Scientist: The target is an ABM domain-containing protein from Lipomyces, and the site spans helices, strands and nearby loops. The binder is a nanobody, with each chain numbered sequentially.

Target: MTSTPLFMPPYYAVIFTSLLPEHSEEYGETSNEIYELAQGRPGFLGVDSVRDAGGQGATISYWRTEDDVTNFRKLATHRHAQHRGRVTFYERYEVRVAKVEKEYAWKRKEDGVGEYDKK

Starting nanobody: QVQLVESGGGVVQPGRSLRLSCAASGSIDNILRMGWYRQAPGKQRELVASISIPGGTTNYADSVKGRFTISRDNSKNTMYLQMNSLKPEDTAVYYCYARVILGIIGFQLDVENYWGQGTQVTVSS

A model of the two together, with the target as the first chain:
């Protein structure tokens, strides 16, 4: 049995790190909404998201091309760009865009022996 | 800014039907979701139905499932609510709303809701 790469490089990662002081119902709603929106967009590959109890978090979205990232961001209105680009939920955040050129994965199998994907 | 204009309200007898329309204009390219809320006298405004613009996924309040159908004409940016088997409990002012994407930062949305002025639906003998 052969394994396939998760997304097959090259692709792009948008890395969003943040401090969320309070997890509100509105925050949860908008988080679900952007996931649903992204599922329909050209080039969306997936997302990983974590947040600890202190509110430190990272969300990494994966896209086929840099243009796919740009086109997704163009869904916002121009009036919101500078003044309304700040989401009121966060105390701070950072955004980094990276090109992923190589990947590999490892998973522990049920018999306790790990297996690399893309050996 | 998005502007919303409702139409199609009126007075009908129980068991009859009405079709509400909501036309959206202005900065409409960034609408994430449209839908209907209603507010009866002395009650809080409640969700009736919504439709996601990208995928067409619909959501309905339990009280209207099977009787109401929300739909959208993408070419006219017009949303419809077909209301069948109307009951006196459906009497309310019906508000169209549009949920608009204001910004996308990393993988998070900044959104705002816009509302129409409302259209009265009265179901009585």
């Amino acid at each position: 049995m052969t394994s396939t790469p998760l997304f097959m490089p090259p692709y792009y990662a948008v890395i969003f790190t943040s401090l969320l002081p309070e997890h509100s119902e509105e925050y949860g709603e908008t988080s679900n909404e952007i996931y649903e929106l992204a599922q329909g967009r050209p080039g969306f590959l997936g997302v990983d998201s974590v947040r600890d109890a202190g509110g430190q978090g990272a969300t990494i979205s994966y896209w086929r091309t840099e243009d796919d990232v740009t086109n997704f961001r163009k869904l916002a209105t121009h009036r919101h760009a500078q003044h309304r680009g700040r989401v009121t939920f966060y105390e701070r955040y950072e955004v980094r865009v990276a090109k992923v050129e190589k990947e590999y994965a490892w998973k522990r199998k049920e018999d306790g022996v790990g297996e690399y994907d893309k050996k | 800014q998005v502007q919303l204009v409702e139409s199609g309200g009126g007075v009908v007898q129980p068991g009859r039907s009405l079709r509400l329309s909501c036309a959206a204009s202005g900065s409409i390219d960034n609408i994430l979701r449209m839908g209907w809320y209603r507010q009866a006298p002395g009650k809080q405004r409640e969700l009736v139905a919504s439709i996601s613009i990208p995928g067409g996924t619909t959501n309905y309040a339990d009280s209207v499932k099977g009787r109401f159908t929300i739909s959208r004409d993408n070419s006219k940016n017009t949303m419809y609510l077909q209301m069948n088997s109307l009951k006196p409990e459906d009497t309310a002012v019906y508000y169209c709303y549009a949920r608009v994407i204001l910004g996308i930062i990393g993988f998070q949305l900044d959104v705002e809701n816009y509302w129409g002025q409302g259209t009265q639906v009265t179901v009585s003998s």

Colleague: All structures and binding changes here are computed predictions, not measurements. Each trial is compared with the reference, the best design so far.

Scientist: Would tryptophan's smaller relative, tyrosine, in place of Leu109 in CDR3 hurt the binder's grip?

Colleague: Yes, it is predicted to weaken binding. Leu109 rests against Glu33 and Ile34 on a target helix, while the variant has no reliable placement. The ring may be too bulky there.

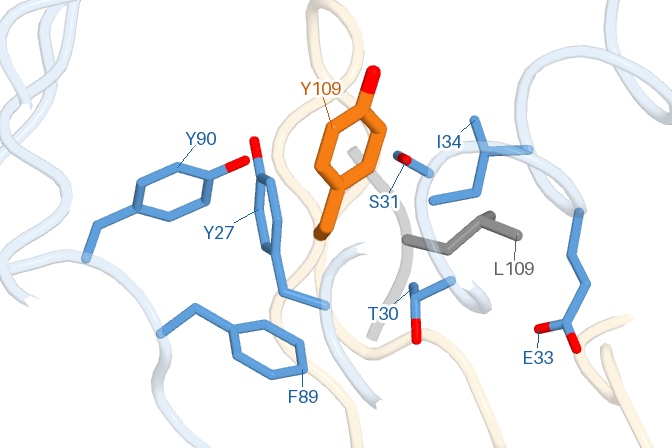
Tyrosine in place of Leu109 near target Glu33 and Ile34, with the old side chain gray, the new one orange and target residues blue. Throughout, dashed lines are the polar contacts of just the one model drawn; a bond that most other predictions lack is treated as absent in the text.

Scientist: Does arginine in place of Gly106, also in CDR3, give the target a stronger partner?

Colleague: No, a far weaker one is predicted. Gly106 grazes target Val14, Phe16, Arg73 and Val95, and with arginine the complex is uncertain. A long, positive side chain could crowd this spot and repel Arg73.

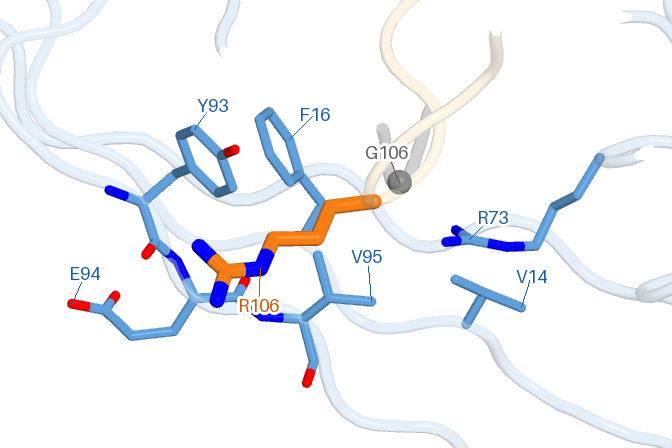
Arginine in place of Gly106, laid onto the earlier pose beside target Val14, Phe16 and Arg73.

Scientist: Does glutamate in place of Leu109 render the binder less effective?

Colleague: Yes, far less effective in the prediction, with no dependable pose. It would put a negative charge beside target Glu33 and deprive Ile34 of a hydrophobic neighbour, which may explain the drop.

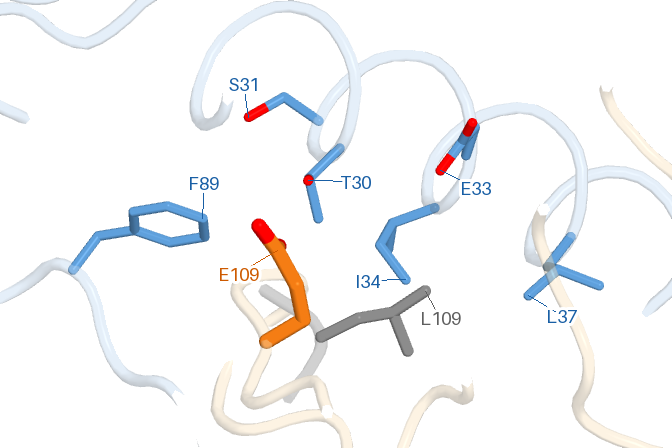
Glutamate in place of Leu109, near target Glu33 and Ile34.

Scientist: Does serine in place of Phe107 in CDR3 sacrifice binding strength?

Colleague: Yes, predicted strength falls. Phe107 fills a largely hydrophobic target pocket lined by Ile34, Tyr35, Ala38, Phe44, Val47, Thr59 and Ser61. The variant cannot be placed confidently, but small, polar serine presumably leaves that space empty.

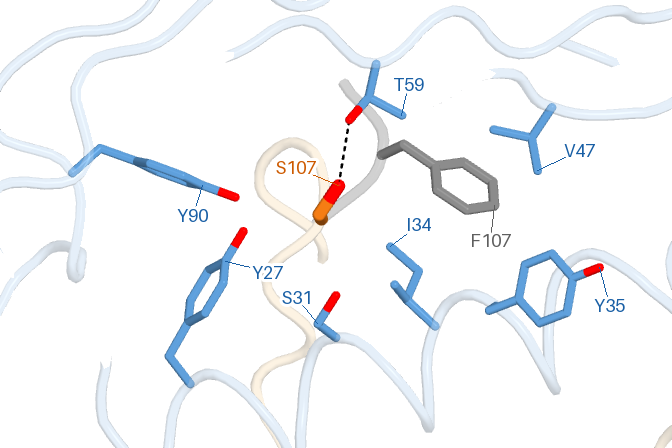
Serine in place of Phe107, near target Ile34, Tyr35 and Val47.

Scientist: How would you categorise threonine in place of Ile28 in CDR1, with aspartate in place of Gly106 and glutamate in place of Gln108 in CDR3?

Colleague: Strongly affinity-reducing, by prediction. Ile28 has no steady contact, Gly106 lies close to the target's strands, and Gln108 hydrogen-bonds to target Thr30 and Tyr90. No clear pose emerges afterwards. Burying new negative charges could be costly, but no single mutation can be blamed.

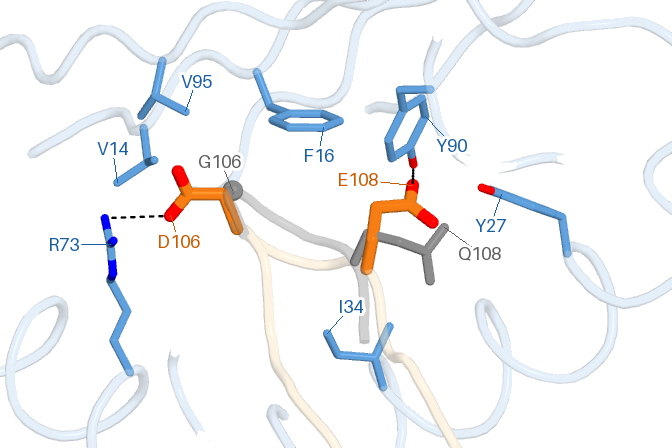
Glutamate in place of Gln108 and aspartate in place of Gly106, near target Phe16, Arg73 and Tyr90.

Scientist: Is lysine in place of Arg33 in CDR1 an upgrade?

Colleague: Yes, a predicted upgrade, and it becomes the reference. The arginine only brushes target Glu33, whereas lysine forms a salt bridge with it. Both are positive, so the difference probably lies in how lysine positions its charge.

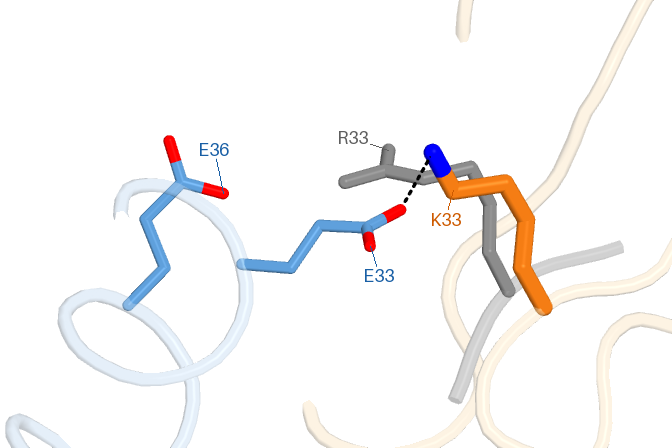
Lysine in place of Arg33, near target Glu33 and Glu36.

Scientist: Would threonine in place of Ile104 in CDR3 hurt the binder's grip?

Colleague: Yes, it is expected to weaken binding greatly. Ile104 nestles against target Phe72, Arg73 and Ala76, while the variant's position is unresolved. Threonine is also branched, but shorter and polar, which suggests that nonpolar bulk matters here.

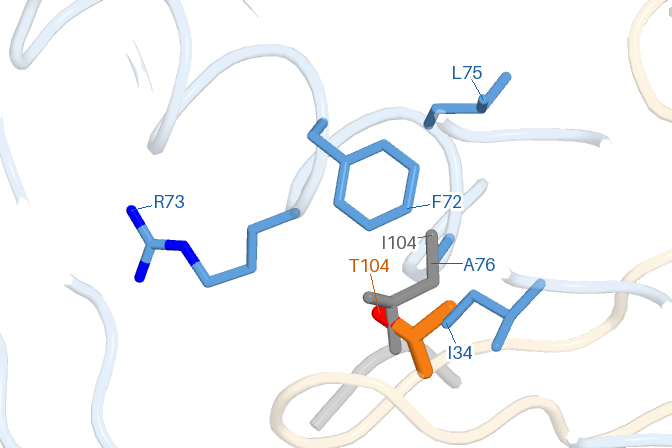
Threonine in place of Ile104, near target Phe72, Arg73 and Ala76.

Scientist: Is the nanobody a stronger partner with alanine in place of Ser27, valine in place of Ile105 and tyrosine in place of Leu109?

Colleague: No, it is modelled as far weaker, without a trustworthy pose. Ser27 in CDR1 makes no lasting contact, while Ile105 in CDR3 lies against target Phe16, Val87 and Tyr93, where valine might fall short. Tyrosine at 109 is already unfavourable alone, but the other mutations' shares are unknown.

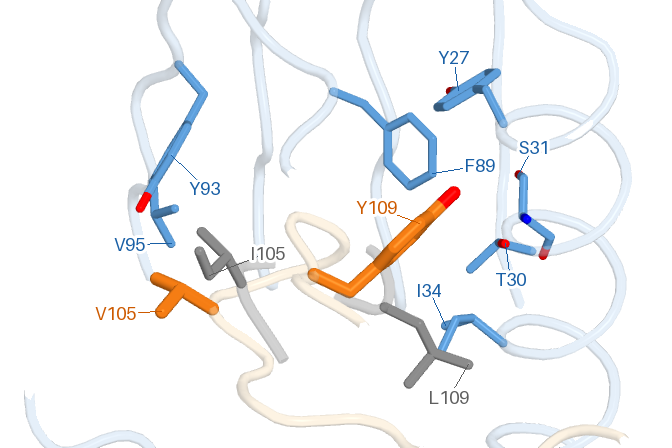
Tyrosine in place of Leu109 and valine in place of Ile105, near target Ile34 and Tyr93.

Scientist: Does leucine in place of Gly55 in CDR2 render the binder less effective?

Colleague: No, it is predicted to be about equally effective, so the reference stays. Glycine has no steady contact, whereas leucine reaches target Glu36 and Gln39, and binder Ser52 gains a hydrogen bond to Glu36. Meanwhile binder Ile101 trades target Leu75, Ala76 and Thr77 for Leu37, so gains and losses may cancel.

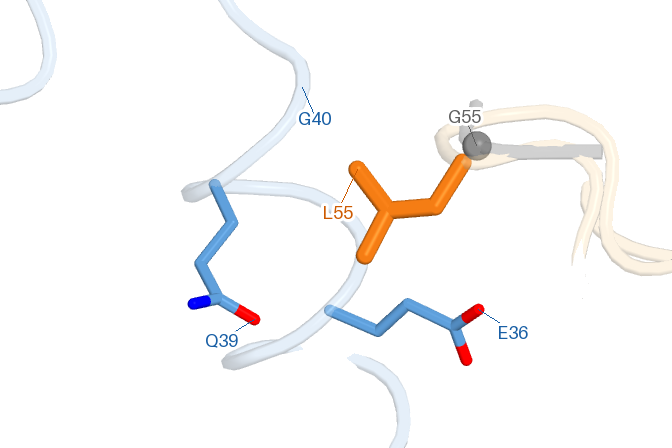
Leucine in place of Gly55 near target Glu36 and Gln39, with the old binder laid onto the new pose.

Scientist: Does proline in place of the binder's Leu109 sacrifice strength?

Colleague: Yes, much of the predicted strength goes, and no convincing complex remains. Proline probably cannot cover target Glu33 and Ile34 as leucine does, and its constrained backbone may distort CDR3.

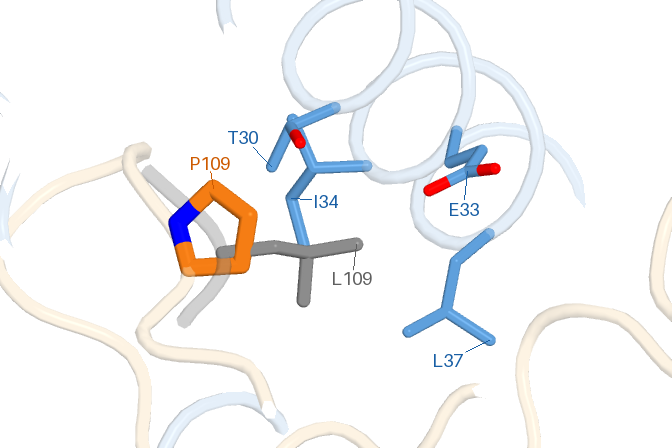
Proline in place of Leu109, near target Glu33 and Ile34.

Scientist: How would you categorise isoleucine in place of the binder's Phe107?

Colleague: Sharply affinity-reducing in the prediction. Phe107 occupies its pocket, here also touching target Phe72, whereas the variant has no settled pose. With serine also unfavourable, the pocket seems to need the ring's size and flat shape as well as hydrophobicity.

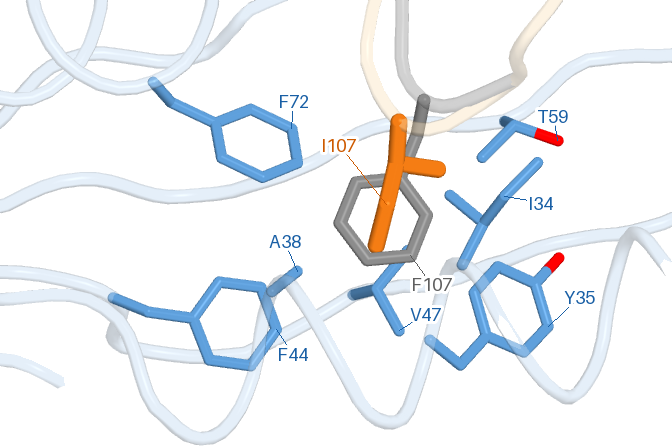
Isoleucine in place of Phe107, near target Tyr35, Phe44 and Phe72.

Scientist: Is glutamate in place of Gly103 in CDR3 an upgrade?

Colleague: Yes, a computed upgrade, and it joins Lys33 in the reference. Glycine merely skims target Ala76, while glutamate forms a salt bridge with target Arg73 and a hydrogen bond with His78. Binder Ile104 also gains a backbone hydrogen bond to Arg73. These links may help, though simply replacing flexible glycine could also steady the loop.

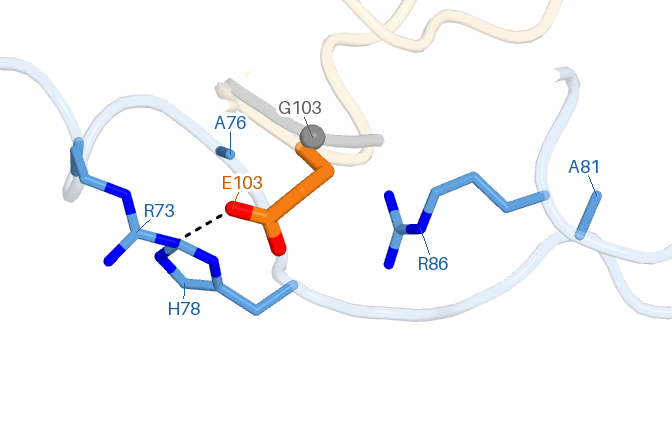
Glutamate in place of Gly103, near target Arg73 and His78.

Scientist: Would leucine in place of Gly55, alanine in place of Gln108 and tryptophan in place of Asp110 hurt the binder's grip?

Colleague: No, they are predicted to improve it, and all are carried forward. In CDR3, Asp110 hardly reaches target Arg86 and Val87, whereas tryptophan lies against target Tyr90 and Tyr93. Ala108 keeps glutamine's contact with target Phe16 and Tyr90 but loses the hydrogen bond to Tyr90. Leu55 again meets target Glu36 and Gln39. Binder Ser52 and Thr57 now hydrogen-bond to Glu36, and binder Arg99 gains a salt bridge with target Glu29. Aromatic packing is a plausible contributor, since Leu55 alone is neutral in the earlier reference, but no trial isolates the tryptophan.

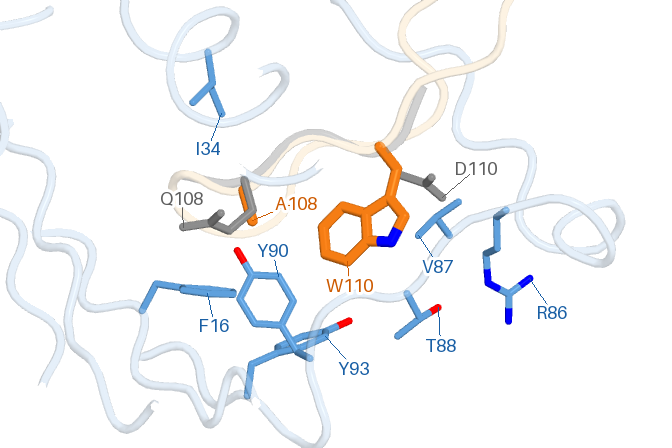
Alanine in place of Gln108 and tryptophan in place of Asp110, near target Phe16, Tyr90 and Tyr93.

Scientist: Does phenylalanine in place of the binder's Ile105 give the target a stronger partner?

Colleague: No, a much weaker one is expected. Isoleucine sits against target Phe16 and Tyr93, while phenylalanine meets Arg73, Val95 and Val97 instead. The pose shifts, and despite a new salt bridge to target Glu26, binder Asn30, Leu32 and Ser52 lose contacts. The larger ring may push the nanobody out of register.

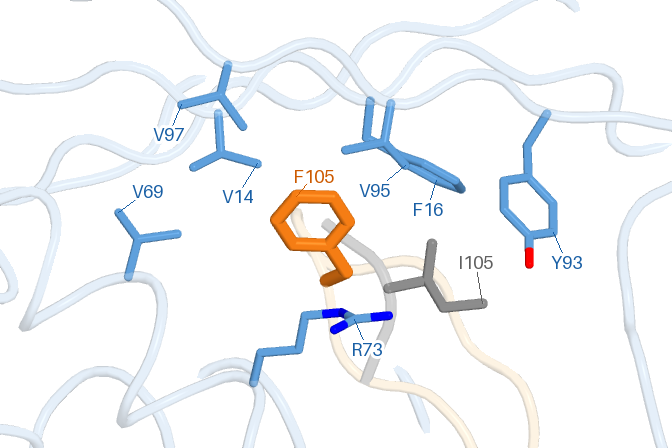
Phenylalanine in place of Ile105, near target Phe16, Tyr93 and Val95.

Scientist: Is the binder less effective with valine in place of Pro54, leucine in place of Ala108 and arginine in place of Tyr114?

Colleague: Yes, far less effective as modelled. Val54 in CDR2 keeps proline's contact with target Leu37 and adds Gly40. Leu108 still touches target Phe16 and Tyr90, and position 114 has no steady contact either way. Despite some gains elsewhere, binder Trp110 loses target Tyr90, Phe107 loses target Phe72, and Glu103 loses its bond to target His78. Leu108 may crowd its neighbours, but the effects cannot be separated.

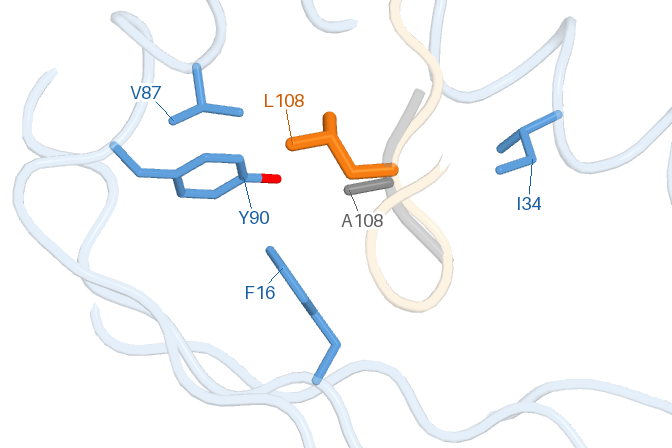
Leucine in place of Ala108, near target Phe16 and Tyr90.

Scientist: Does lysine in place of the binder's Glu103 sacrifice strength?

Colleague: No, predicted strength is roughly preserved, and the reference keeps glutamate. Lysine gives up the links to target Arg73 and His78 and only grazes Ala76, while binder Trp110 gains a hydrogen bond to target Val87's backbone. The salt bridge therefore looks dispensable here. Perhaps the new bond compensates, or the earlier gain comes mainly from replacing glycine.

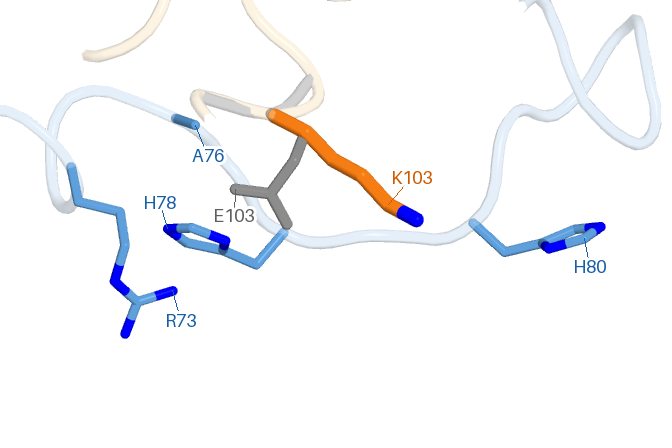
Lysine in place of Glu103, near target Arg73, Ala76 and His78.

Scientist: How would you categorise a binder with tyrosine in place of Ser27, lysine in place of Glu103 and serine in place of Ile104?

Colleague: The combination is predicted to be strongly affinity-reducing, and its placement is uncertain. Ser27 only brushes target Thr77, and lysine at 103 is tolerated alone. Losing Ile104's fit against target Phe72 and Arg73 is the likeliest cause, consistent with threonine there, though this trial does not isolate it.

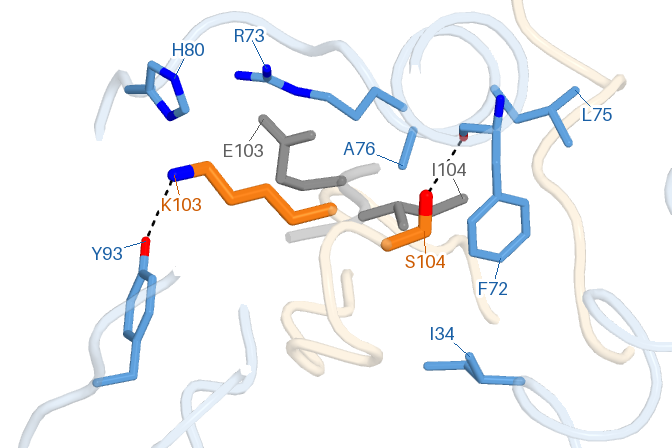
Serine in place of Ile104 and lysine in place of Glu103, near target Phe72, Arg73 and Ala76.

Scientist: Which design is best overall?

Colleague: The nanobody carrying Lys33, Leu55, Glu103, Ala108 and Trp110. It is predicted to bind far better than the start, with moderate confidence in its interface.

Its sequence: QVQLVESGGGVVQPGRSLRLSCAASGSIDNILKMGWYRQAPGKQRELVASISIPLGTTNYADSVKGRFTISRDNSKNTMYLQMNSLKPEDTAVYYCYARVILEIIGFALWVENYWGQGTQVTVSS

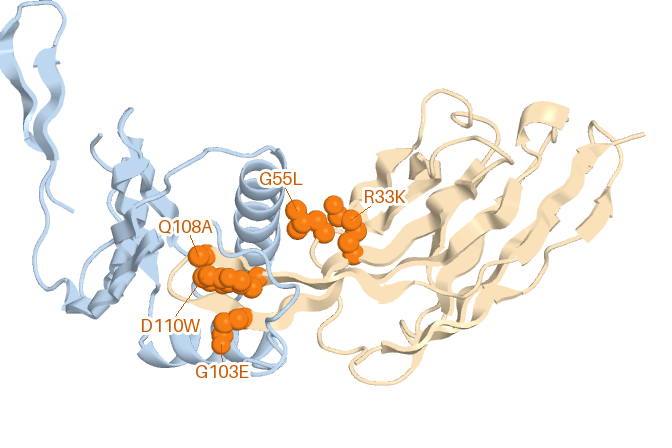
The final complex, with the target pale blue, the binder pale orange and side chains that differ from the start as orange spheres.

Scientist: What does this target want from a binder?

Colleague: The predictions favour a closely fitted, hydrophobic CDR3: Phe107's ring in the pocket, Ile104 against target Phe72, Ile105 against target Phe16 and Tyr93, and Leu109 against target Ile34, with glycine kept at 106. Around that core, they favour binder Lys33 facing target Glu33 and, as a set, small Ala108, aromatic Trp110 and Leu55. Binder position 103 does better with glutamate than glycine, yet accepts lysine too.

They argue against polar replacements at binder positions 104 and 107, and against charged side chains at 106. Shape appears to matter as well as chemistry, so also avoid phenylalanine at 105, isoleucine at 107, and tyrosine, proline or glutamate at 109.